# Mutating an antibody against a LuxR-type domain

The starting design is an antibody Fv modelled against an HTH luxR-type domain-containing protein from Hyphomicrobiales. All structures and binding effects here are computed, not measured.

Target: MCALLTLNVLAPKPGPPAAILAKTFRLTPAEAKLACIIARGASPEIAARELKISREMARNQLKSVFAKTDTHRQSELVALLLQVV

Starting design: VH: EVQLQESGPSLVKPSQTLSLTCSVTGDTISLRKWSWIRKFPGNKLEYMGYISFGDETEYHPSLKSRISITRDTSKNQYYLQLNSVTTEDTATYYCASGHLTVWGAGTTVTVSS VL: DIVLTQSPATLSVTPGDSVSLSCRASQSVDDNLHWYQQKSHESPRLLIKYASTSVSGIPSRFSGSGSGTDFTLSINSVETEDFGMYFCQQDYDYPFTFGGGTKLEIK

Modelled complex:
Amino acid sequence: MCALLTLNVLAPKPGPPAAILAKTFRLTPAEAKLACIIARGASPEIAARELKISREMARNQLKSVFAKTDTHRQSELVALLLQVV
Amino acid sequence: EVQLQESGPSLVKPSQTLSLTCSVTGDTISLRKWSWIRKFPGNKLEYMGYISFGDETEYHPSLKSRISITRDTSKNQYYLQLNSVTTEDTATYYCASGHLTVWGAGTTVTVSS
Amino acid sequence: DIVLTQSPATLSVTPGDSVSLSCRASQSVDDNLHWYQQKSHESPRLLIKYASTSVSGIPSRFSGSGSGTDFTLSINSVETEDFGMYFCQQDYDYPFTFGGGTKLEIK
Repeated sequence: MCALLTLNVLAPKPGPPAAILAKTFRLTPAEAKLACIIARGASPEIAARELKISREMARNQLKSVFAKTDTHRQSELVALLLQVV
Repeated sequence: EVQLQESGPSLVKPSQTLSLTCSVTGDTISLRKWSWIRKFPGNKLEYMGYISFGDETEYHPSLKSRISITRDTSKNQYYLQLNSVTTEDTATYYCASGHLTVWGAGTTVTVSS
Repeated sequence: DIVLTQSPATLSVTPGDSVSLSCRASQSVDDNLHWYQQKSHESPRLLIKYASTSVSGIPSRFSGSGSGTDFTLSINSVETEDFGMYFCQQDYDYPFTFGGGTKLEIK
């Protein structure tokens, strides 16, 4: 669960909930879950493990997320996702 | 359905500034990446640069001193400005989505005196 | 800059022939290599993304293969509407670049 939290300095902001990401970028539920994990700074390999899917499937879902968000790199995607409220 | 359309002058004199507008319909531009591409005579394509969320831009290194890409989210438009043009800037200019999946129709700009 | 070299520059074929177009990158672009078609007086159209992934609305006779530096676009049984320019494009690293193109023309 990603949530926006304002703190005094050190923690990165959590991302918005998967449901908000799904609506905002027209992601499938699976893609939104992946995006939420990635927004926390997780690698695609860690996301695959958390979602119990293959590395290849996670990579393909990430490419679909890139296409639907118009991003080309994970760092760009993370920056975008953290701005959605 | 997302659609892009270029508009602007078809003729610009050398040393002047080329200014083009891309109007986007079917989606809002605020959280997306938007590109300018040009095609020279002889069918050579050049990716000129993009603007993305937060007004972040990237420009082709050869254009960096004279290019500016900006946007106005209230009008759902983004813009190309290319300063100090020469005849070598004669090309068809396209706006396109960030992954180049949707392209405008293109507008031909001739730079001549 | 990553240079994409397409060969041949011109490919003359008869409708019904099967053809392959080559794109070679000056350094690895992984599978961040995409193929576009541009017919006369039209904007480019995306045919294949990520080297080999099909695009909705594109005929199945178009397919792509390769990774790293060597990429191929294949057209199985060329149709008359397929004639035009074909470009590869990489978005692995900035600046994003296009190949010089292959013209597919009727023999």

Numbering runs sequentially along each chain, not by an antibody scheme. Heavy-chain R32, K33 and H99 and light-chain CDR-L3 gather around the target's loop from D70 to R73. Heavy-chain L31 and F53 rest on neighbouring helices, while light-chain D31 and Y50 reach target K63. Each mutant is built on, and compared with, the current lead, initially the starting design.

## Mutant 1

Q: Heavy-chain L31 packs against target F25 and L80; heavy-chain R32 bonds to target D70 and the K68 backbone. If L31V + R32K were the only difference, would predicted binding remain the same?

A: No, it would fall sharply. No reliable pose emerges. Both side chains are shorter and may fail to reach their partners.

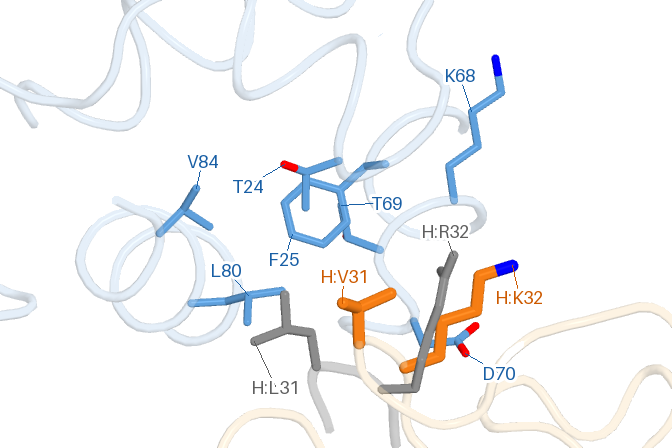
Heavy-chain L31V + R32K near target F25, D70 and L80, with old side chains gray, new ones orange and target residues blue. The close-ups each come from a single predicted structure, whose polar contacts are dashed; only those that persist from model to model count as bonds in the text.

## Mutant 2

Q: Consider light-chain D93N, which replaces a salt-bridge partner of target R73. Does it raise, lower or preserve predicted binding?

A: It roughly preserves it, so the lead stands. Asparagine hydrogen-bonds to R73, suggesting that the charge is dispensable.

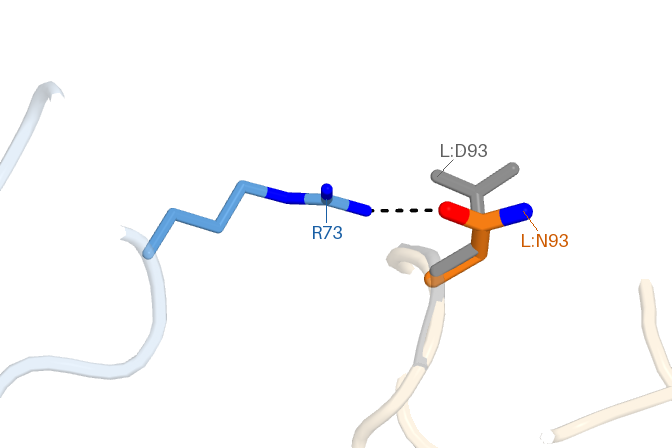
Light-chain D93N beside target R73.

## Mutant 3

Q: Heavy-chain F53 lies against target A79, L80 and Q83; heavy-chain H99 contacts target F66, A67 and D70 through H72. Is F53L + H99R predicted to be beneficial, detrimental or neutral?

A: Strongly detrimental. The model cannot place the antibody with confidence. Two contact sites change together, so neither mutation can be singled out.

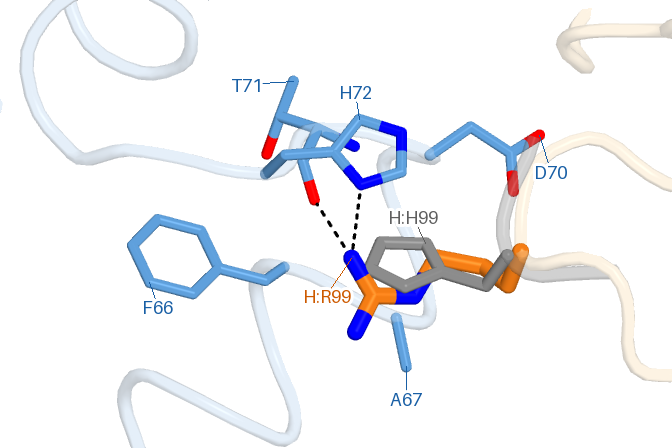
Heavy-chain H99R with target F66, A67, D70 and H72.

## Mutant 4

Q: Heavy-chain S30 and G54 have no lasting target contacts. Is S30R + G54R expected to increase affinity?

A: Yes, an increase is expected, and this becomes the current lead. R30 makes no consistent contact, and R54 only grazes target A79 and Q83. Heavy-chain D27 gains a salt bridge with target R26, so the benefit may be indirect.

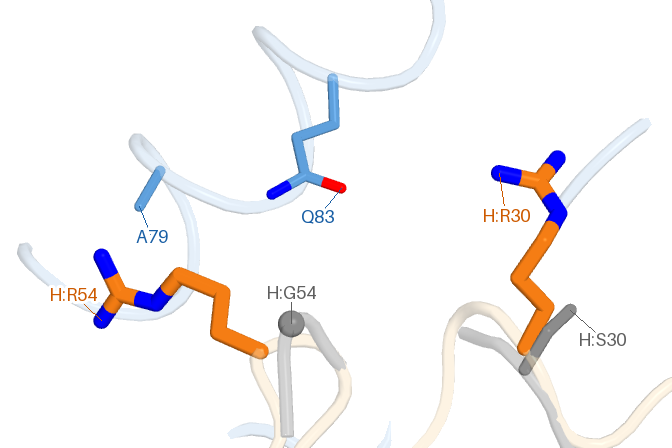
Heavy-chain S30R + G54R with target A79 and Q83.

## Mutant 5

Q: Heavy-chain H99 hydrogen-bonds to the backbone of target F66 and T71, and both it and light-chain F96 touch target H72. With heavy-chain H99Y + light-chain F96I, would predicted binding stay the same?

A: No, it would drop steeply, with no dependable pose. Reshaping two neighbours of H72 may spoil the fit around it.

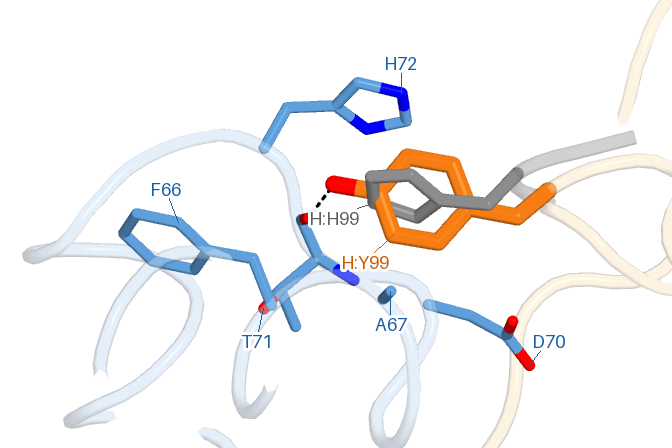
Heavy-chain H99Y with target F66, T71 and H72.

## Mutant 6

Q: Consider heavy-chain F53Y + R54K. F53 packs against target A79, L80 and Q83, while R54 brushes A79 and Q83. Does predicted binding rise, fall or hold?

A: It falls. Y53 keeps the packing and hydrogen-bonds to the L80 backbone, K54 brushes only A79, and heavy-chain H99 gains packing against target T71. These contacts do not explain the loss, though partly burying a hydroxyl can be costly.

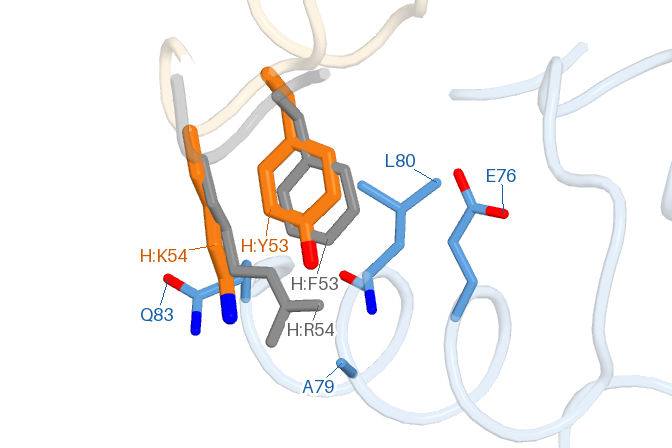
Heavy-chain F53Y + R54K with target A79, L80 and Q83.

## Mutant 7

Q: Heavy-chain F53 covers target A79, L80 and Q83, and heavy-chain G98 skims target D70 and H72. Which predicted label fits F53I + G98L: beneficial, detrimental or neutral?

A: Detrimental, by a wide margin. No convincing pose is found. Isoleucine may cover the helix poorly, or leucine may crowd a space suited to glycine.

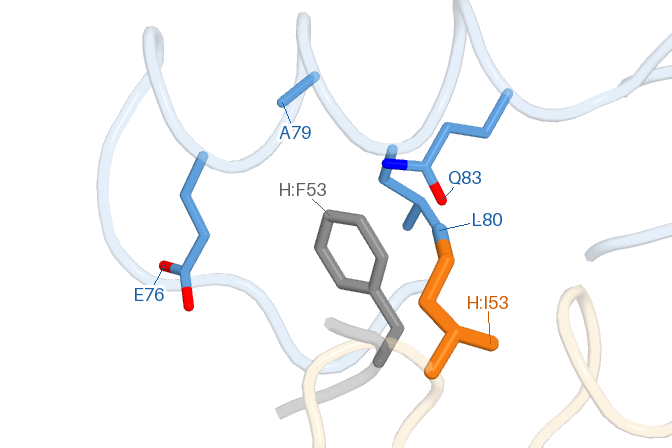
Heavy-chain F53I with target A79, L80 and Q83.

## Mutant 8

Q: Heavy-chain L31 rests on target F25 and L80; light-chain Y50 touches target K63 and hydrogen-bonds to its backbone. Is heavy-chain L31M + light-chain Y50W expected to increase affinity?

A: No; a decrease is expected. M31 leaves F25 and contacts target L80, Q83 and V84. W50 keeps the packing but, lacking a hydroxyl, loses the hydrogen bond. Either loss could matter.

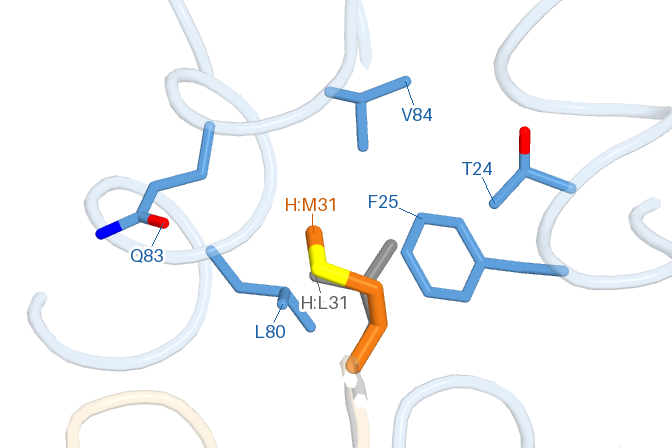
Heavy-chain L31M with target F25, L80, Q83 and V84.

## Mutant 9

Q: Heavy-chain S97 only just reaches target D70. If S97N were the only difference from the current lead, would predicted binding remain the same?

A: No, it would increase, giving a new lead. The longer asparagine packs against D70 and hydrogen-bonds to it, the likely source of the gain. Target R26 loses both its salt bridge with heavy-chain D27 and its closeness to the like-charged heavy-chain R32.

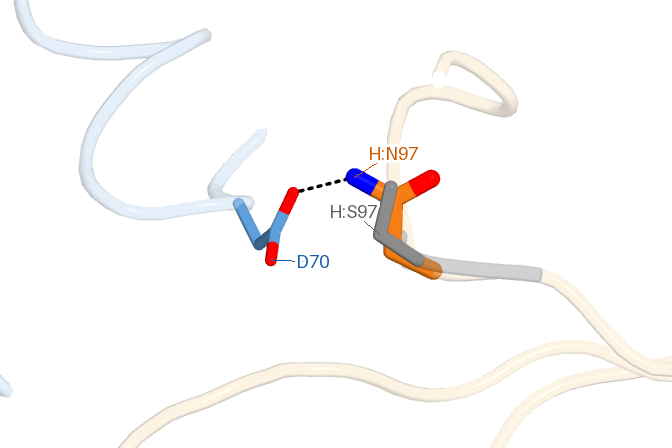
Heavy-chain S97N beside target D70.

## Mutant 10

Q: Consider heavy-chain F53I + light-chain Y92R. F53 spans target A79, L80 and Q83, while Y92 lightly touches target R73. Is predicted binding raised, lowered or preserved?

A: It is greatly lowered. I53 packs against L80 alone, and R92 still only grazes R73. The heavy-chain G98 backbone gains a hydrogen bond to target H72, but target D70 loses its salt bridge with heavy-chain R32 and its contacts with heavy-chain N97, suggesting a shifted fit.

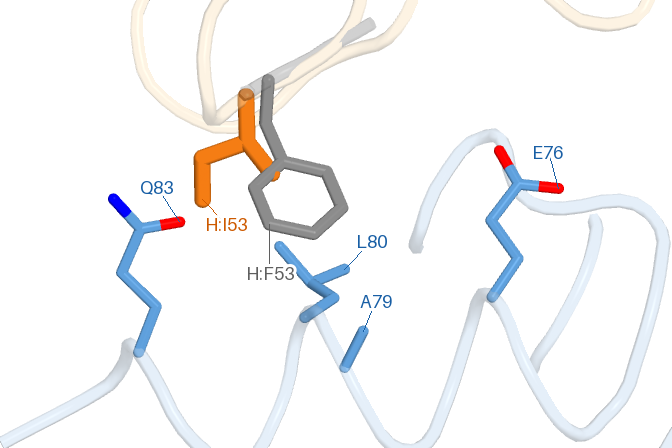
Heavy-chain F53I with target A79, L80 and Q83.

## Mutant 11

Q: Heavy-chain F53V replaces the ring lying on target A79, L80 and Q83. Is it predicted to be beneficial, detrimental or neutral?

A: Severely detrimental. Valine reaches only L80, and heavy-chain N97 and H99 lose hydrogen bonds to target D70. This lone mutation suggests that the ring both covers the helix and steadies contacts elsewhere.

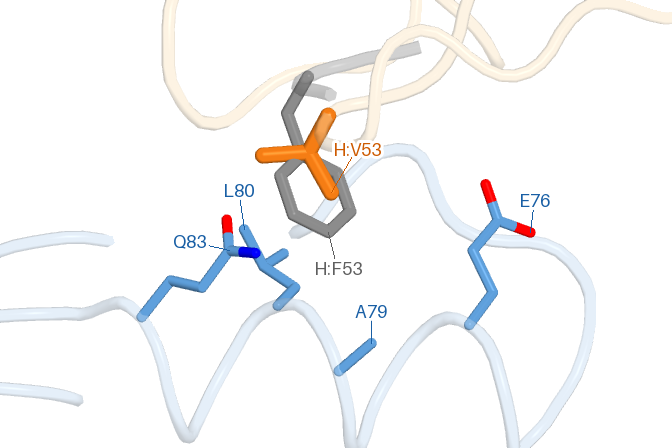
Heavy-chain F53V with target A79, L80 and Q83.

## Mutant 12

Q: Heavy-chain N97 and H99 both bond to target D70, and H99 also contacts target F66, A67, T71 and H72. Is N97R + H99Q expected to increase affinity?

A: No; a large decrease is expected. R97 forms a salt bridge with D70. Q99 keeps the hydrogen bonds but stops packing against F66, and heavy-chain K33 stops packing against D70. Such modest changes leave the size of the drop unexplained.

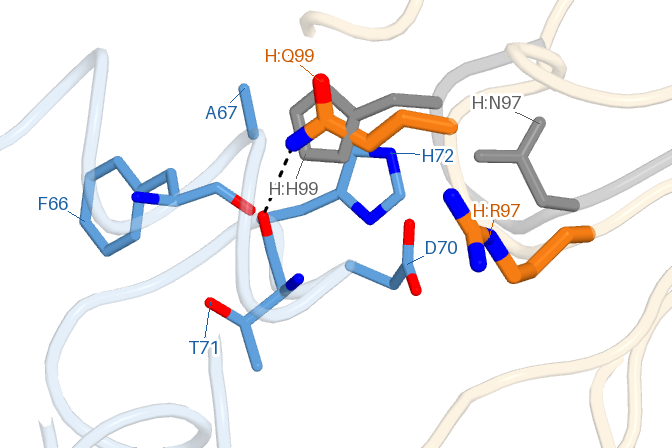
Heavy-chain N97R + H99Q with target F66, D70 and H72.

## Mutant 13

Q: Light-chain D31 forms a salt bridge with target K63, and light-chain Y94 brushes target R73. With D31S + Y94L, would predicted binding remain the same?

A: Yes, about the same, and the lead is unchanged. S31 hydrogen-bonds to K63, while L94 makes no lasting contact. A neutral polar partner seems sufficient for K63.

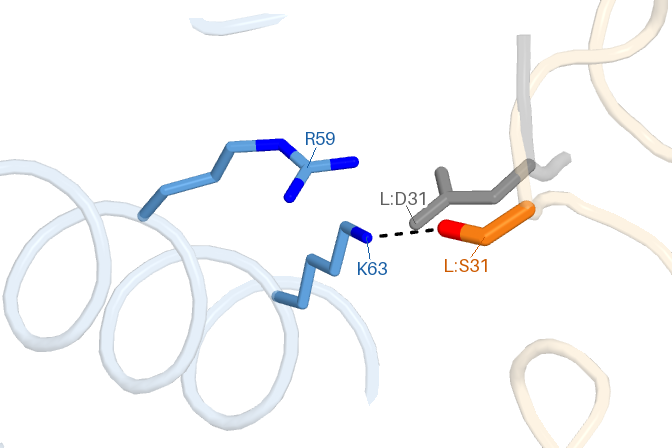
Light-chain D31S with target R59 and K63.

## Mutant 14

Q: Consider heavy-chain F53Y + H99N. F53 sits on target A79, L80 and Q83; H99 bonds to target F66, D70 and T71. Does predicted binding rise, fall or hold?

A: It falls heavily, and the pose becomes uncertain. The smaller asparagine may not span these contacts, but F53Y could share the cost.

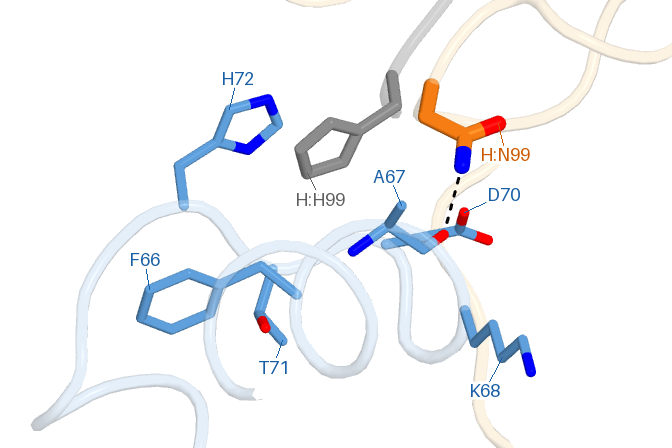
Heavy-chain H99N with target F66, D70, T71 and H72.

## Mutant 15

Q: Heavy-chain F53 contacts target A79, L80 and Q83; light-chain Y94 skims target R73. Is heavy-chain F53Y + light-chain Y94R predicted to be beneficial, detrimental or neutral?

A: Highly detrimental. Y53 hydrogen-bonds to the L80 backbone but leaves A79, and R94 finds no stable partner. Heavy-chain N97 and H99 lose hydrogen bonds to target D70. The hydroxyl may displace the antibody, or R73 may repel the new arginine.

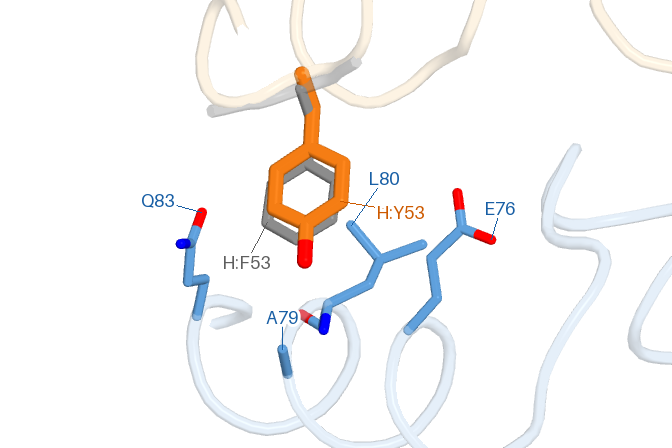
Heavy-chain F53Y with target A79, L80 and Q83.

## Mutant 16

Q: Heavy-chain K33 packs against target D70 and H72, hydrogen-bonds to H72 and forms a salt bridge with target E76. Is K33I expected to increase affinity?

A: No; a steep decrease is expected, with no trustworthy pose. Isoleucine can make neither polar interaction, which probably explains the loss.

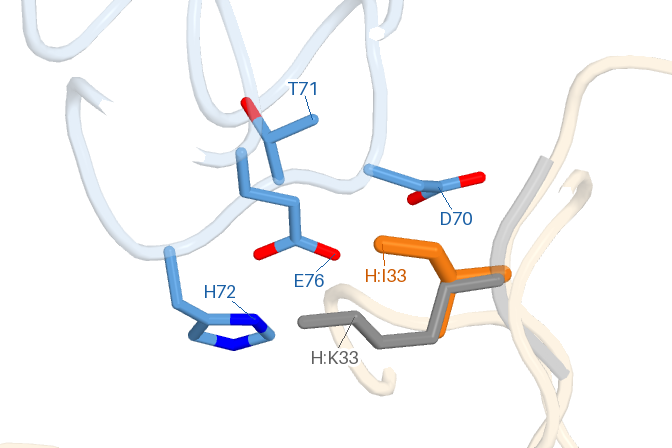
Heavy-chain K33I, overlaid on the earlier design's pose, with target D70, H72 and E76.

## Mutant 17

Q: Heavy-chain H99 contacts target F66, A67 and D70 through H72, whereas heavy-chain T101 has no regular partner. With H99R + T101S, would predicted binding remain the same?

A: No, it would increase, and this becomes the lead. R99 gives up F66 but keeps the other contacts; S101 has no regular partner either. The salt bridge from heavy-chain D27 to target R26 returns, while light-chain D93 loses its bridge to target R73 and heavy-chain K33 its packing against D70. The contacts do not clearly explain the gain, but they show that arginine can fit here, pointing toward F53L as the problem in mutant 3.

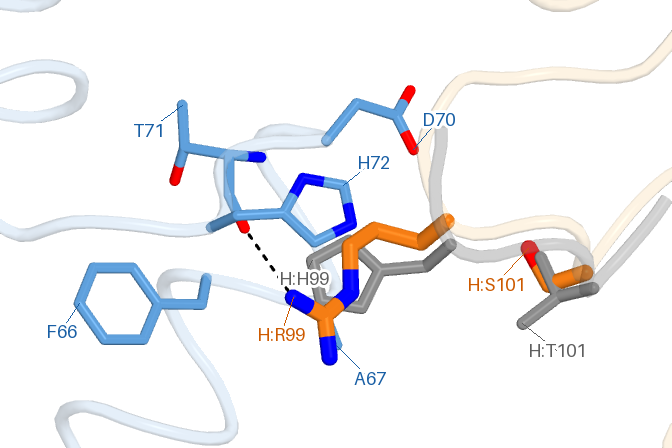
Heavy-chain H99R + T101S with target A67, D70, T71 and H72.

## Mutant 18

Q: Consider heavy-chain R30T + F53M. R30 grazes target Q83, and F53 packs against target A79, L80 and Q83. Does this raise, lower or preserve predicted binding?

A: It lowers it greatly, leaving no credible pose. Flexible methionine may be a poor substitute for the flat ring, although R30T could contribute.

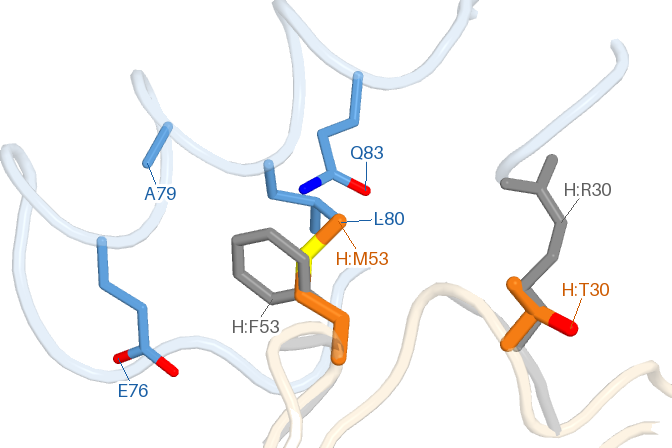
Heavy-chain R30T + F53M, overlaid on the earlier design's pose, with target A79, L80 and Q83.

## What this target wants

The best design is mutant 17, carrying heavy-chain S30R + G54R + S97N + H99R + T101S. Its modelled interface is confident, and it is predicted to bind far better than the starting design.

Final design: VH: EVQLQESGPSLVKPSQTLSLTCSVTGDTIRLRKWSWIRKFPGNKLEYMGYISFRDETEYHPSLKSRISITRDTSKNQYYLQLNSVTTEDTATYYCANGRLSVWGAGTTVTVSS VL: DIVLTQSPATLSVTPGDSVSLSCRASQSVDDNLHWYQQKSHESPRLLIKYASTSVSGIPSRFSGSGSGTDFTLSINSVETEDFGMYFCQQDYDYPFTFGGGTKLEIK

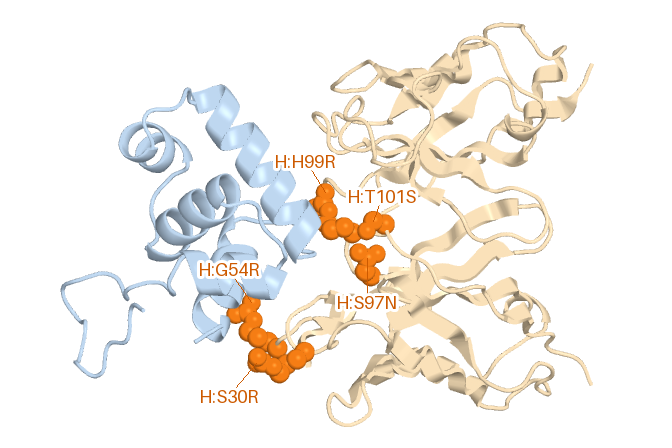
The final complex, with the target pale blue, the binder pale orange and side chains that differ from the start as orange spheres.

Around target D70, H72 and E76, the predictions favor polar and positive partners: heavy-chain R32 and N97 for D70, K33 for H72 and E76, and arginine at heavy-chain 99, gained alongside T101S. Light-chain D91 and F96 complete the surroundings of H72.

On the helices, they favor hydrophobic cover: heavy-chain L31 against target F25 and L80, and heavy-chain F53 across target A79, L80 and Q83. Every mutant replacing F53 scores worse, though only valine is tested alone. Arginines at heavy-chain 30 and 54 help as a pair despite little contact.

At target K63 and R73, neutral hydrogen-bonding residues at light-chain 31 and 93 appear to suffice, with light-chain Y50 holding the K63 backbone. Above all, the predictions argue against shrinking heavy-chain F53, making heavy-chain K33 hydrophobic, or assuming that an added hydrogen bond or salt bridge guarantees a gain.